# Side-chain swaps in an antibody Fv against a Moritella metal-binding protein

The target was a metal-binding protein from Moritella: MTESIHGREIVALLAAQSQGMKEAELLNLIGKQFPQDLFHTCKIKGMDKAQILANMMTKGRIVEKNSVLVAETSCGCKNK

The starting Fv, with its heavy chain (HC) and light chain (LC) each numbered sequentially: VH: EVQLVESGGGLIQPGGSLRLSCAASGLTFGVYLMSWVRQAPGKGLEWVSVIITDRQIYYADSVKGRFTISRDNSKNTLYLQMNSLRAEDTAVYYCARYHGGLDSWGQGTLVTVSS VL: DIQMTQSPSSLSASVGDRVTITCQASQDNIEILNWYQQKPGKAPKLLIYDTSNLQTGVPSRFSGSGSGTDFTFTISSLQPEDIATYYCQQSNGNVSTFGQGTRLEIK

Co-folded model of the target and the binder:
Amino acid sequence: MTESIHGREIVALLAAQSQGMKEAELLNLIGKQFPQDLFHTCKIKGMDKAQILANMMTKGRIVEKNSVLVAETSCGCKNK
Amino acid sequence: EVQLVESGGGLIQPGGSLRLSCAASGLTFGVYLMSWVRQAPGKGLEWVSVIITDRQIYYADSVKGRFTISRDNSKNTLYLQMNSLRAEDTAVYYCARYHGGLDSWGQGTLVTVSS
Amino acid sequence: DIQMTQSPSSLSASVGDRVTITCQASQDNIEILNWYQQKPGKAPKLLIYDTSNLQTGVPSRFSGSGSGTDFTFTISSLQPEDIATYYCQQSNGNVSTFGQGTRLEIK
């Protein structure tokens, strides 16, 4: 049975890294951790790893800082 | 103060090409998602493209395969390369940054595609 | 392809009136729903992000609500400076769509 992985698992995976990761490295890590390459959110199903990463970045859960991606542990820039 | 300034618009014939630029001040492109939005005269807003990272780029179906978004973070400049232009591409083109929404906009540059 | 349909396409109201504009999605796959104001000759301005959050500097008479496919934008007491066209915008994390707009005039 193919298990679909919620996008929060991608955020958690990145947050567990001691430092940020370049996009290519993160996509490789996601592929190794979740080889089924099937992801969802509450609203959208059937995403691959690139699509779920884009979704988490648009939501501000993953951000680019100094050319690496990091998990955002606090509210986005607007609500500091 | 965040400022975005578009340039490169003008009159072009159908089938032609044009490159738009958006210069930013008061922000660092590598931190924010950047978008192009267009508005045909007298019409509504139409989302065109977003660049999230250099590898995460998305387009509206109406421009896919003809337009290319890119950015140069060292120059704080966003680009839109428009090829195979059609009359229906005539619009004011805005660049905008996405931060919870499109919260900073340029004043737009007009592209007119006509014979 | 998500289509966003705004209602009404245009309306007239008096200063002090409560104004309501709705936005309906063709599918229930919206991650983010935003509202913008555009005055003639100007670039759009973000008013409401993520359904109900008021953008910094936006007067509290503006508000948003909704879920699923149905979203509402409200001006609690219309002011003369609120003459504009209003747009909703959805994002599903990578692609985005605007509604067709609602032109608001003062009687």

All structures and binding outcomes here were predicted by computer, and none came from an experiment.

Variant 1. HC Tyr98Val was paired with LC Gly93Glu. The tyrosine had rested against target Thr58, and the glycine had made a backbone hydrogen bond to the same residue. Computed binding went down sharply, so the starting design remained the running best. No reliable pose emerged. A charged side chain may not have fitted where glycine approached the target's helix, though this variant alone could not separate the swaps.

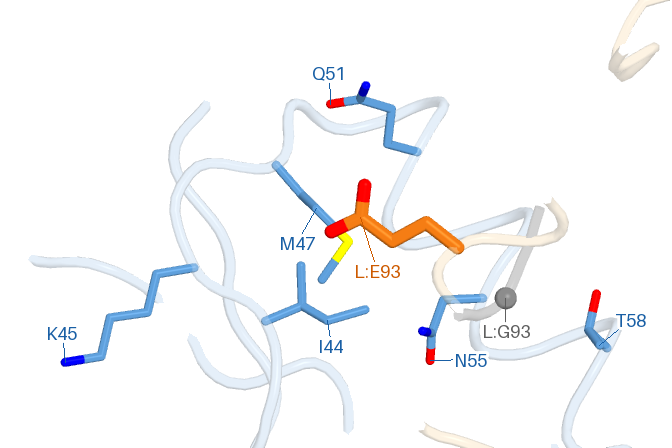
LC Gly93Glu is overlaid on the earlier pose near target Gln51, Asn55 and Thr58, with the old residue gray, the new one orange and the target blue. The close-ups each come from a single predicted structure, whose polar contacts are dashed; the text follows the consensus of the predictions, so the two can differ.

Variant 2. HC Tyr98Val came with HC Val31Ser, replacing the ring on target Thr58 and a valine that grazed target Glu64. Computed binding went up, and this became the running best. HC Ser31 still grazed Glu64, while HC Val98 had no lasting contact. LC Asn29 took over from LC Asn92 against target Ile44, LC Glu31 gained hydrogen bonds to target Lys43 and Asn55, and LC Asp28 lost its salt bridge to that lysine. The benefit may therefore have been indirect. Since HC Val98 was tolerated here, LC Gly93Glu became the likelier culprit in variant 1.

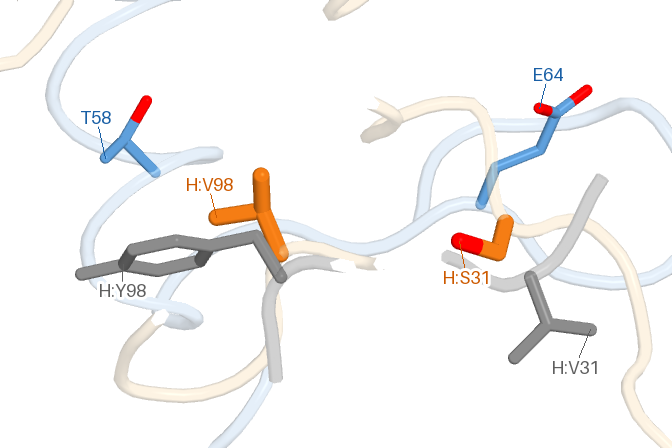
HC Tyr98Val and HC Val31Ser are shown with target Thr58 and Glu64.

Variant 3. HC Phe29Asn changed a residue with no stable contact, and LC Ile32Met changed one lying against target Thr58 and Lys59. Computed binding stayed about level, and neither swap was kept. HC Asn29 reached target Lys65 and HC Gly100 made a backbone hydrogen bond with Thr58, but LC Met32 only brushed Lys59 and HC Tyr58 left target Ala54. The gains and losses plausibly cancelled.

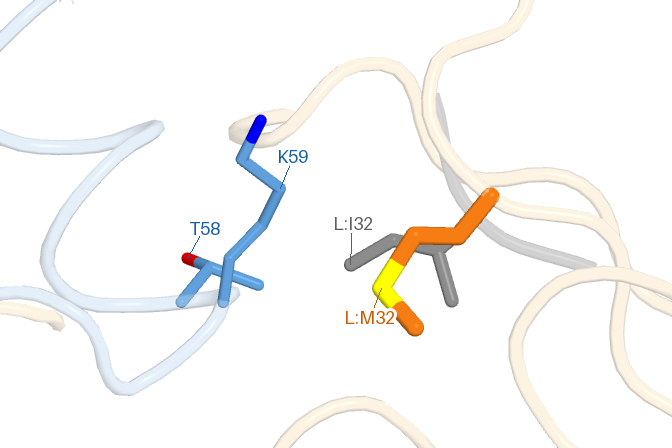
LC Ile32Met appears beside target Thr58 and Lys59.

Variant 4. HC Asp54Ser and HC Gln56Met both fell in CDR-H2. The aspartate had no regular partner, while the glutamine lay on target Ala50 and Ala54. Computed binding went up, and both swaps joined the running best. HC Met56 sat against target Glu23, Leu53 and Ala54, HC Ser54 remained unengaged, and framework HC Arg71 regained the salt bridge to target Glu64 seen at the start. A nonpolar side chain probably suited this leucine and alanine surface better than an amide, although removing the aspartate's charge could also have helped.

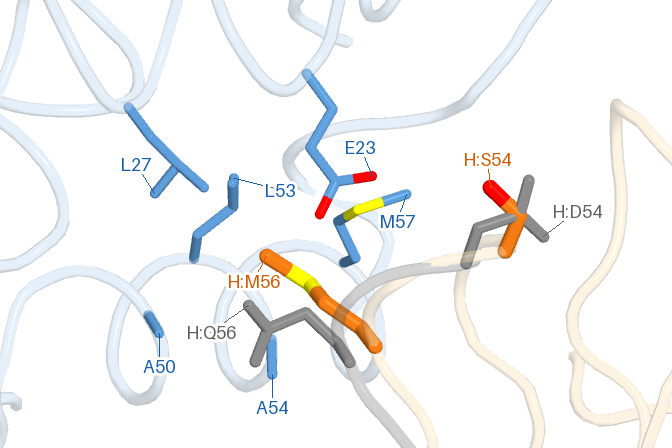
HC Gln56Met and HC Asp54Ser are drawn with target Glu23, Ala50, Leu53 and Ala54.

Variant 5. HC Ile52Leu reshaped a side chain touching target Ala54 and Met57, while LC Ser91Leu enlarged one that skimmed target Thr58. Computed binding went down, leaving the running best unchanged. HC Leu52 kept both partners and LC Leu91 pressed on Thr58, but HC Arg71 lost its salt bridge and LC Asn92 lost its backbone hydrogen bond to target Asn55. The altered packing may have nudged those polar pairs apart.

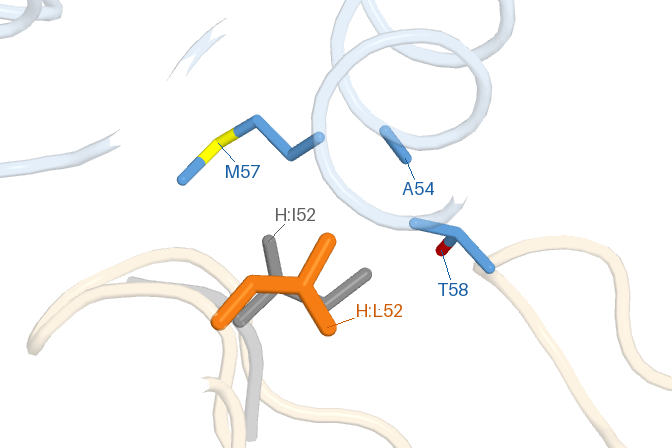
HC Ile52Leu is shown against target Ala54, Met57 and Thr58.

Variant 6. HC Tyr58Phe removed the hydroxyl from a ring on target Ala54, and LC Asp50Asn neutralized the salt-bridge partner of target Lys43. Computed binding went down a long way, and the pair was dropped. HC Phe58 still met Ala54, but LC Asn50 had no lasting contact, and the backbone hydrogen bond between LC Glu31 and Lys43 disappeared too. The lost charge was the likelier cause, since asparagine has roughly aspartate's shape but cannot form a salt bridge.

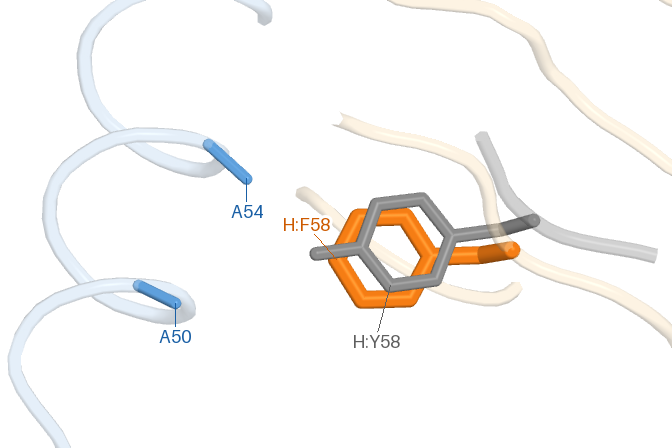
HC Tyr58Phe appears with target Ala50 and Ala54.

Variant 7. HC Ser31Lys accompanied LC Gly93Asp. The serine had lightly touched target Glu64 and Lys65, and the glycine had its backbone bond to target Thr58. Computed binding went down steeply, and the running best stood. The complex could not be modelled with confidence. As in variant 1, an acid had replaced the glycine, suggesting little room for it, though the lysine may have contributed.

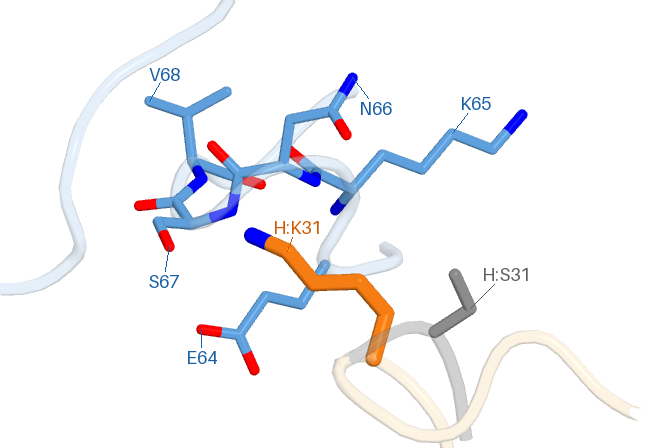
HC Ser31Lys is overlaid on the earlier pose near target Glu64, Lys65 and Asn66.

Variant 8. HC Ser31Val and LC Gly93Ala placed smaller, uncharged residues at the same sites, by target Glu64 and Lys65 and by target Thr58 respectively. Again computed binding went far down, and neither was retained. HC Val31 made no steady contact. LC Ala93 touched target Met47, but its backbone bond to Thr58 was gone, as was that of LC Asn92 to target Asn55. Even a methyl group seemed enough to disturb CDR-L3, although undoing the earlier serine swap may also have cost something.

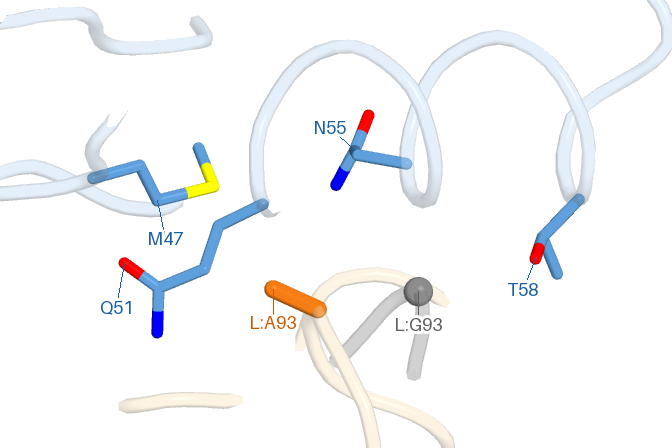
LC Gly93Ala is drawn among target Met47, Gln51, Asn55 and Thr58.

Variant 9. HC Ser31Arg and HC Thr53Lys introduced long, positive side chains. The serine had skimmed target Glu64 and Lys65, while the threonine had hydrogen-bonded to target Glu23 and nestled against it and target Met57. Computed binding went down heavily, so both were discarded. With no trustworthy pose, the cause remained uncertain. Nearby glutamates might have welcomed the charges, but lysine was perhaps too long for threonine's place.

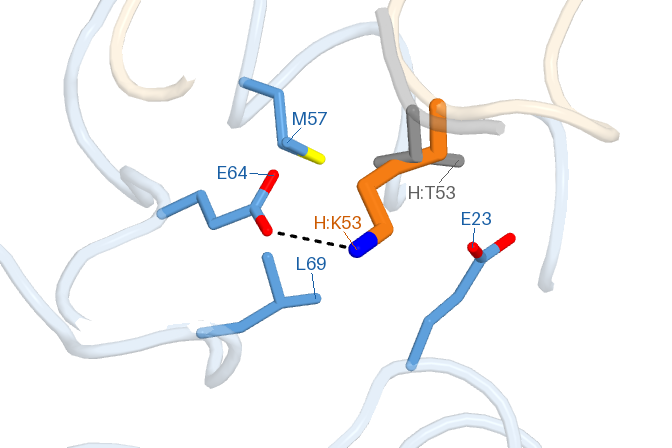
HC Thr53Lys is shown with target Glu23, Met57, Glu64 and Leu69.

Variant 10. LC Ile32Thr altered a residue resting on target Lys59, and LC Asn92Lys altered one with a backbone hydrogen bond to target Asn55. The running best stayed, as computed binding went down markedly. No dependable pose was found. Threonine offered less nonpolar surface, and the added lysine may have been repelled by target Lys43 and Lys59.

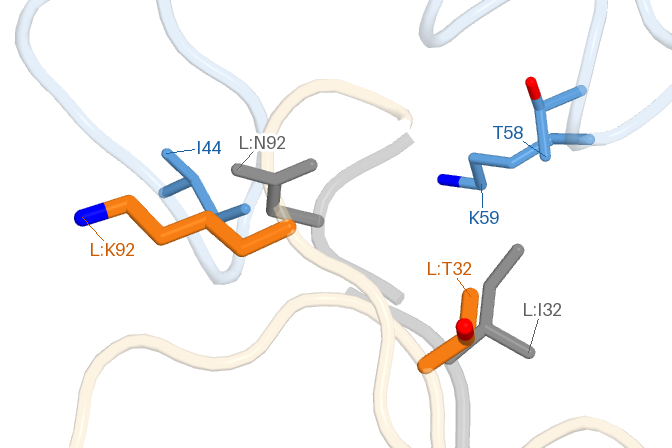
LC Ile32Thr and LC Asn92Lys are overlaid on the earlier pose with target Ile44, Thr58 and Lys59.

Variant 11. HC Gly30Ser was combined with HC Ile52Ser. The glycine had just reached target Glu64 and Lys65, whereas the isoleucine had covered target Ala54 and Met57. Computed binding went down greatly, and the swaps were set aside. The new contacts could not be assigned, but a small polar serine would probably have left that hydrophobic patch poorly covered.

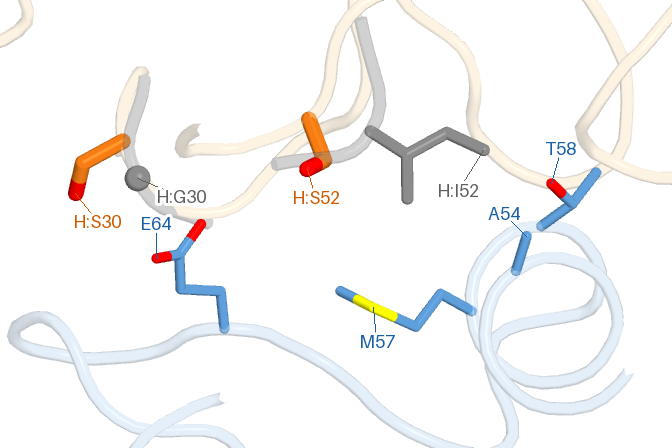
HC Ile52Ser and HC Gly30Ser are overlaid on the earlier pose near target Ala54, Met57 and Glu64.

Variant 12. HC Leu33Phe and LC Asn29Val changed residues lying on target Thr58 and Ile44 respectively. Here computed binding went down sharply, and neither carried forward. The pose was too uncertain to read. A rigid ring may have crowded the helix, or the branched valine may have distorted CDR-L1.

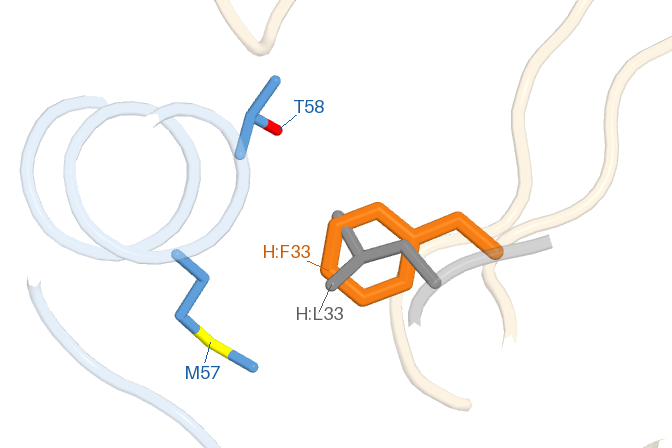
HC Leu33Phe appears next to target Met57 and Thr58.

Variant 13. HC Ile52Met replaced the isoleucine on target Ala54 and Met57, and LC Ile30Leu replaced one that grazed target Lys43 and Ile44. Computed binding went down by a wide margin, and the running best held. No convincing pose resulted. Leucine, serine and methionine at HC 52 had all accompanied declines, suggesting that isoleucine's shape mattered as well as its hydrophobicity, though none was tested alone.

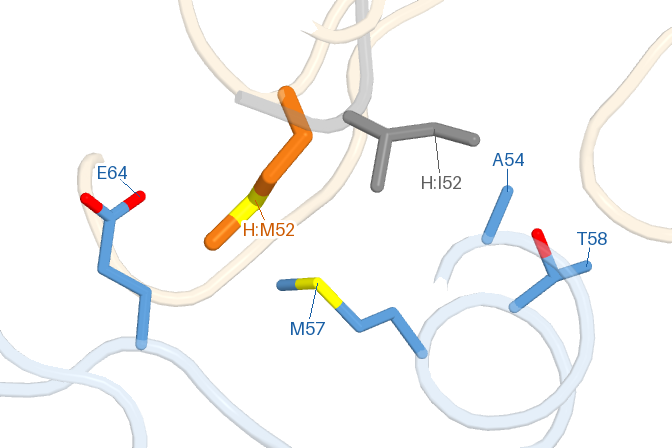
HC Ile52Met is overlaid on the earlier pose beside target Ala54, Met57 and Thr58.

Variant 14. HC Met56Leu came with LC Ile30Val. The methionine had contacted target Glu23, Leu53 and Ala54, and the isoleucine had brushed target Lys43 and Ile44. Computed binding went up, making this the running best. HC Leu56 settled on target Ala50, Leu53 and Ala54, while LC Val30 kept the same faint contacts. Leucine plausibly matched this nonpolar helix face more closely, but the valine's share could not be separated.

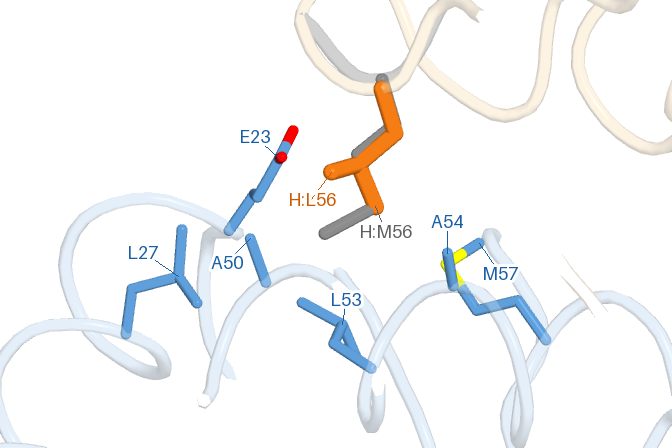
HC Met56Leu is drawn with target Glu23, Ala50, Leu53 and Ala54.

Variant 15. HC Gly30Ser, at the edge of target Glu64, was paired with LC Glu31Asp. The glutamate had hydrogen-bonded to target Thr41 and Asn55, made a backbone bond with Lys43, lain against Ile44 and formed a salt bridge with Lys59. Computed binding went down, and neither swap was adopted. LC Asp31 kept the salt bridge and the bonds to Thr41 and Asn55, but lost the Lys43 bond and much of the packing. HC Leu33 gained contact with target Met57, and HC Gly100 a backbone bond with target Thr58, apparently too little to offset the shorter reach.

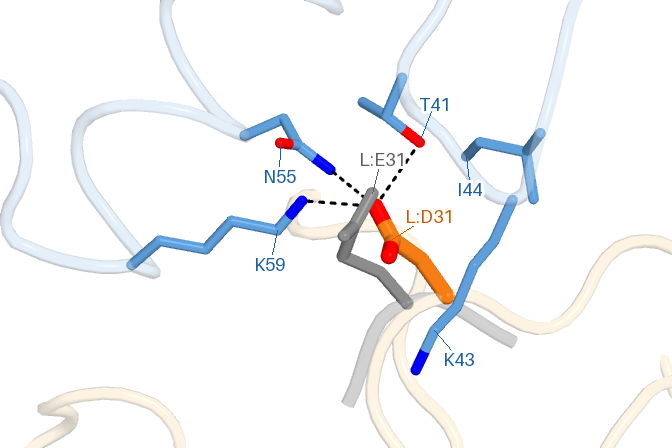
LC Glu31Asp is shown among target Thr41, Lys43, Ile44, Asn55 and Lys59.

The best design overall was variant 14, with computed binding far above that of the start. It carried HC Val31Ser, HC Asp54Ser, HC Gln56Leu, HC Tyr98Val and LC Ile30Val.

Its sequence: VH: EVQLVESGGGLIQPGGSLRLSCAASGLTFGSYLMSWVRQAPGKGLEWVSVIITSRLIYYADSVKGRFTISRDNSKNTLYLQMNSLRAEDTAVYYCARVHGGLDSWGQGTLVTVSS VL: DIQMTQSPSSLSASVGDRVTITCQASQDNVEILNWYQQKPGKAPKLLIYDTSNLQTGVPSRFSGSGSGTDFTFTISSLQPEDIATYYCQQSNGNVSTFGQGTRLEIK

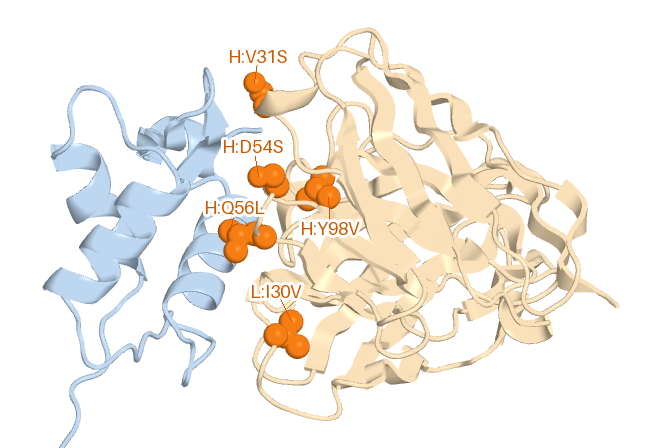
The whole final complex shows the target in pale blue, the binder in pale orange and the side chains that differ from the start as orange spheres.

The predictions favored closely fitted nonpolar side chains along the target's helical surface: HC Leu56 on Ala50, Leu53 and Ala54, HC Ile52 on Ala54 and Met57, HC Tyr58 on Ala54, HC Leu33 on Thr58 and LC Ile32 on Lys59. Around these, they favored compact HC Thr53 at target Glu23, positive HC Arg71 at target Glu64, negative LC Asp50 at target Lys43, and the full reach of LC Glu31 toward target Thr41, Asn55 and Lys59. LC Asn92 and LC Gly93 supplied backbone bonds to target Asn55 and Thr58.

Because the swaps came in pairs, the warnings remained inferences. The predictions argued against any side chain at LC 93, reshaping HC Ile52, neutralizing LC Asp50, shortening LC Glu31, adding bulk at HC 33, or placing long positive residues at HC 31, HC 53 or LC 92.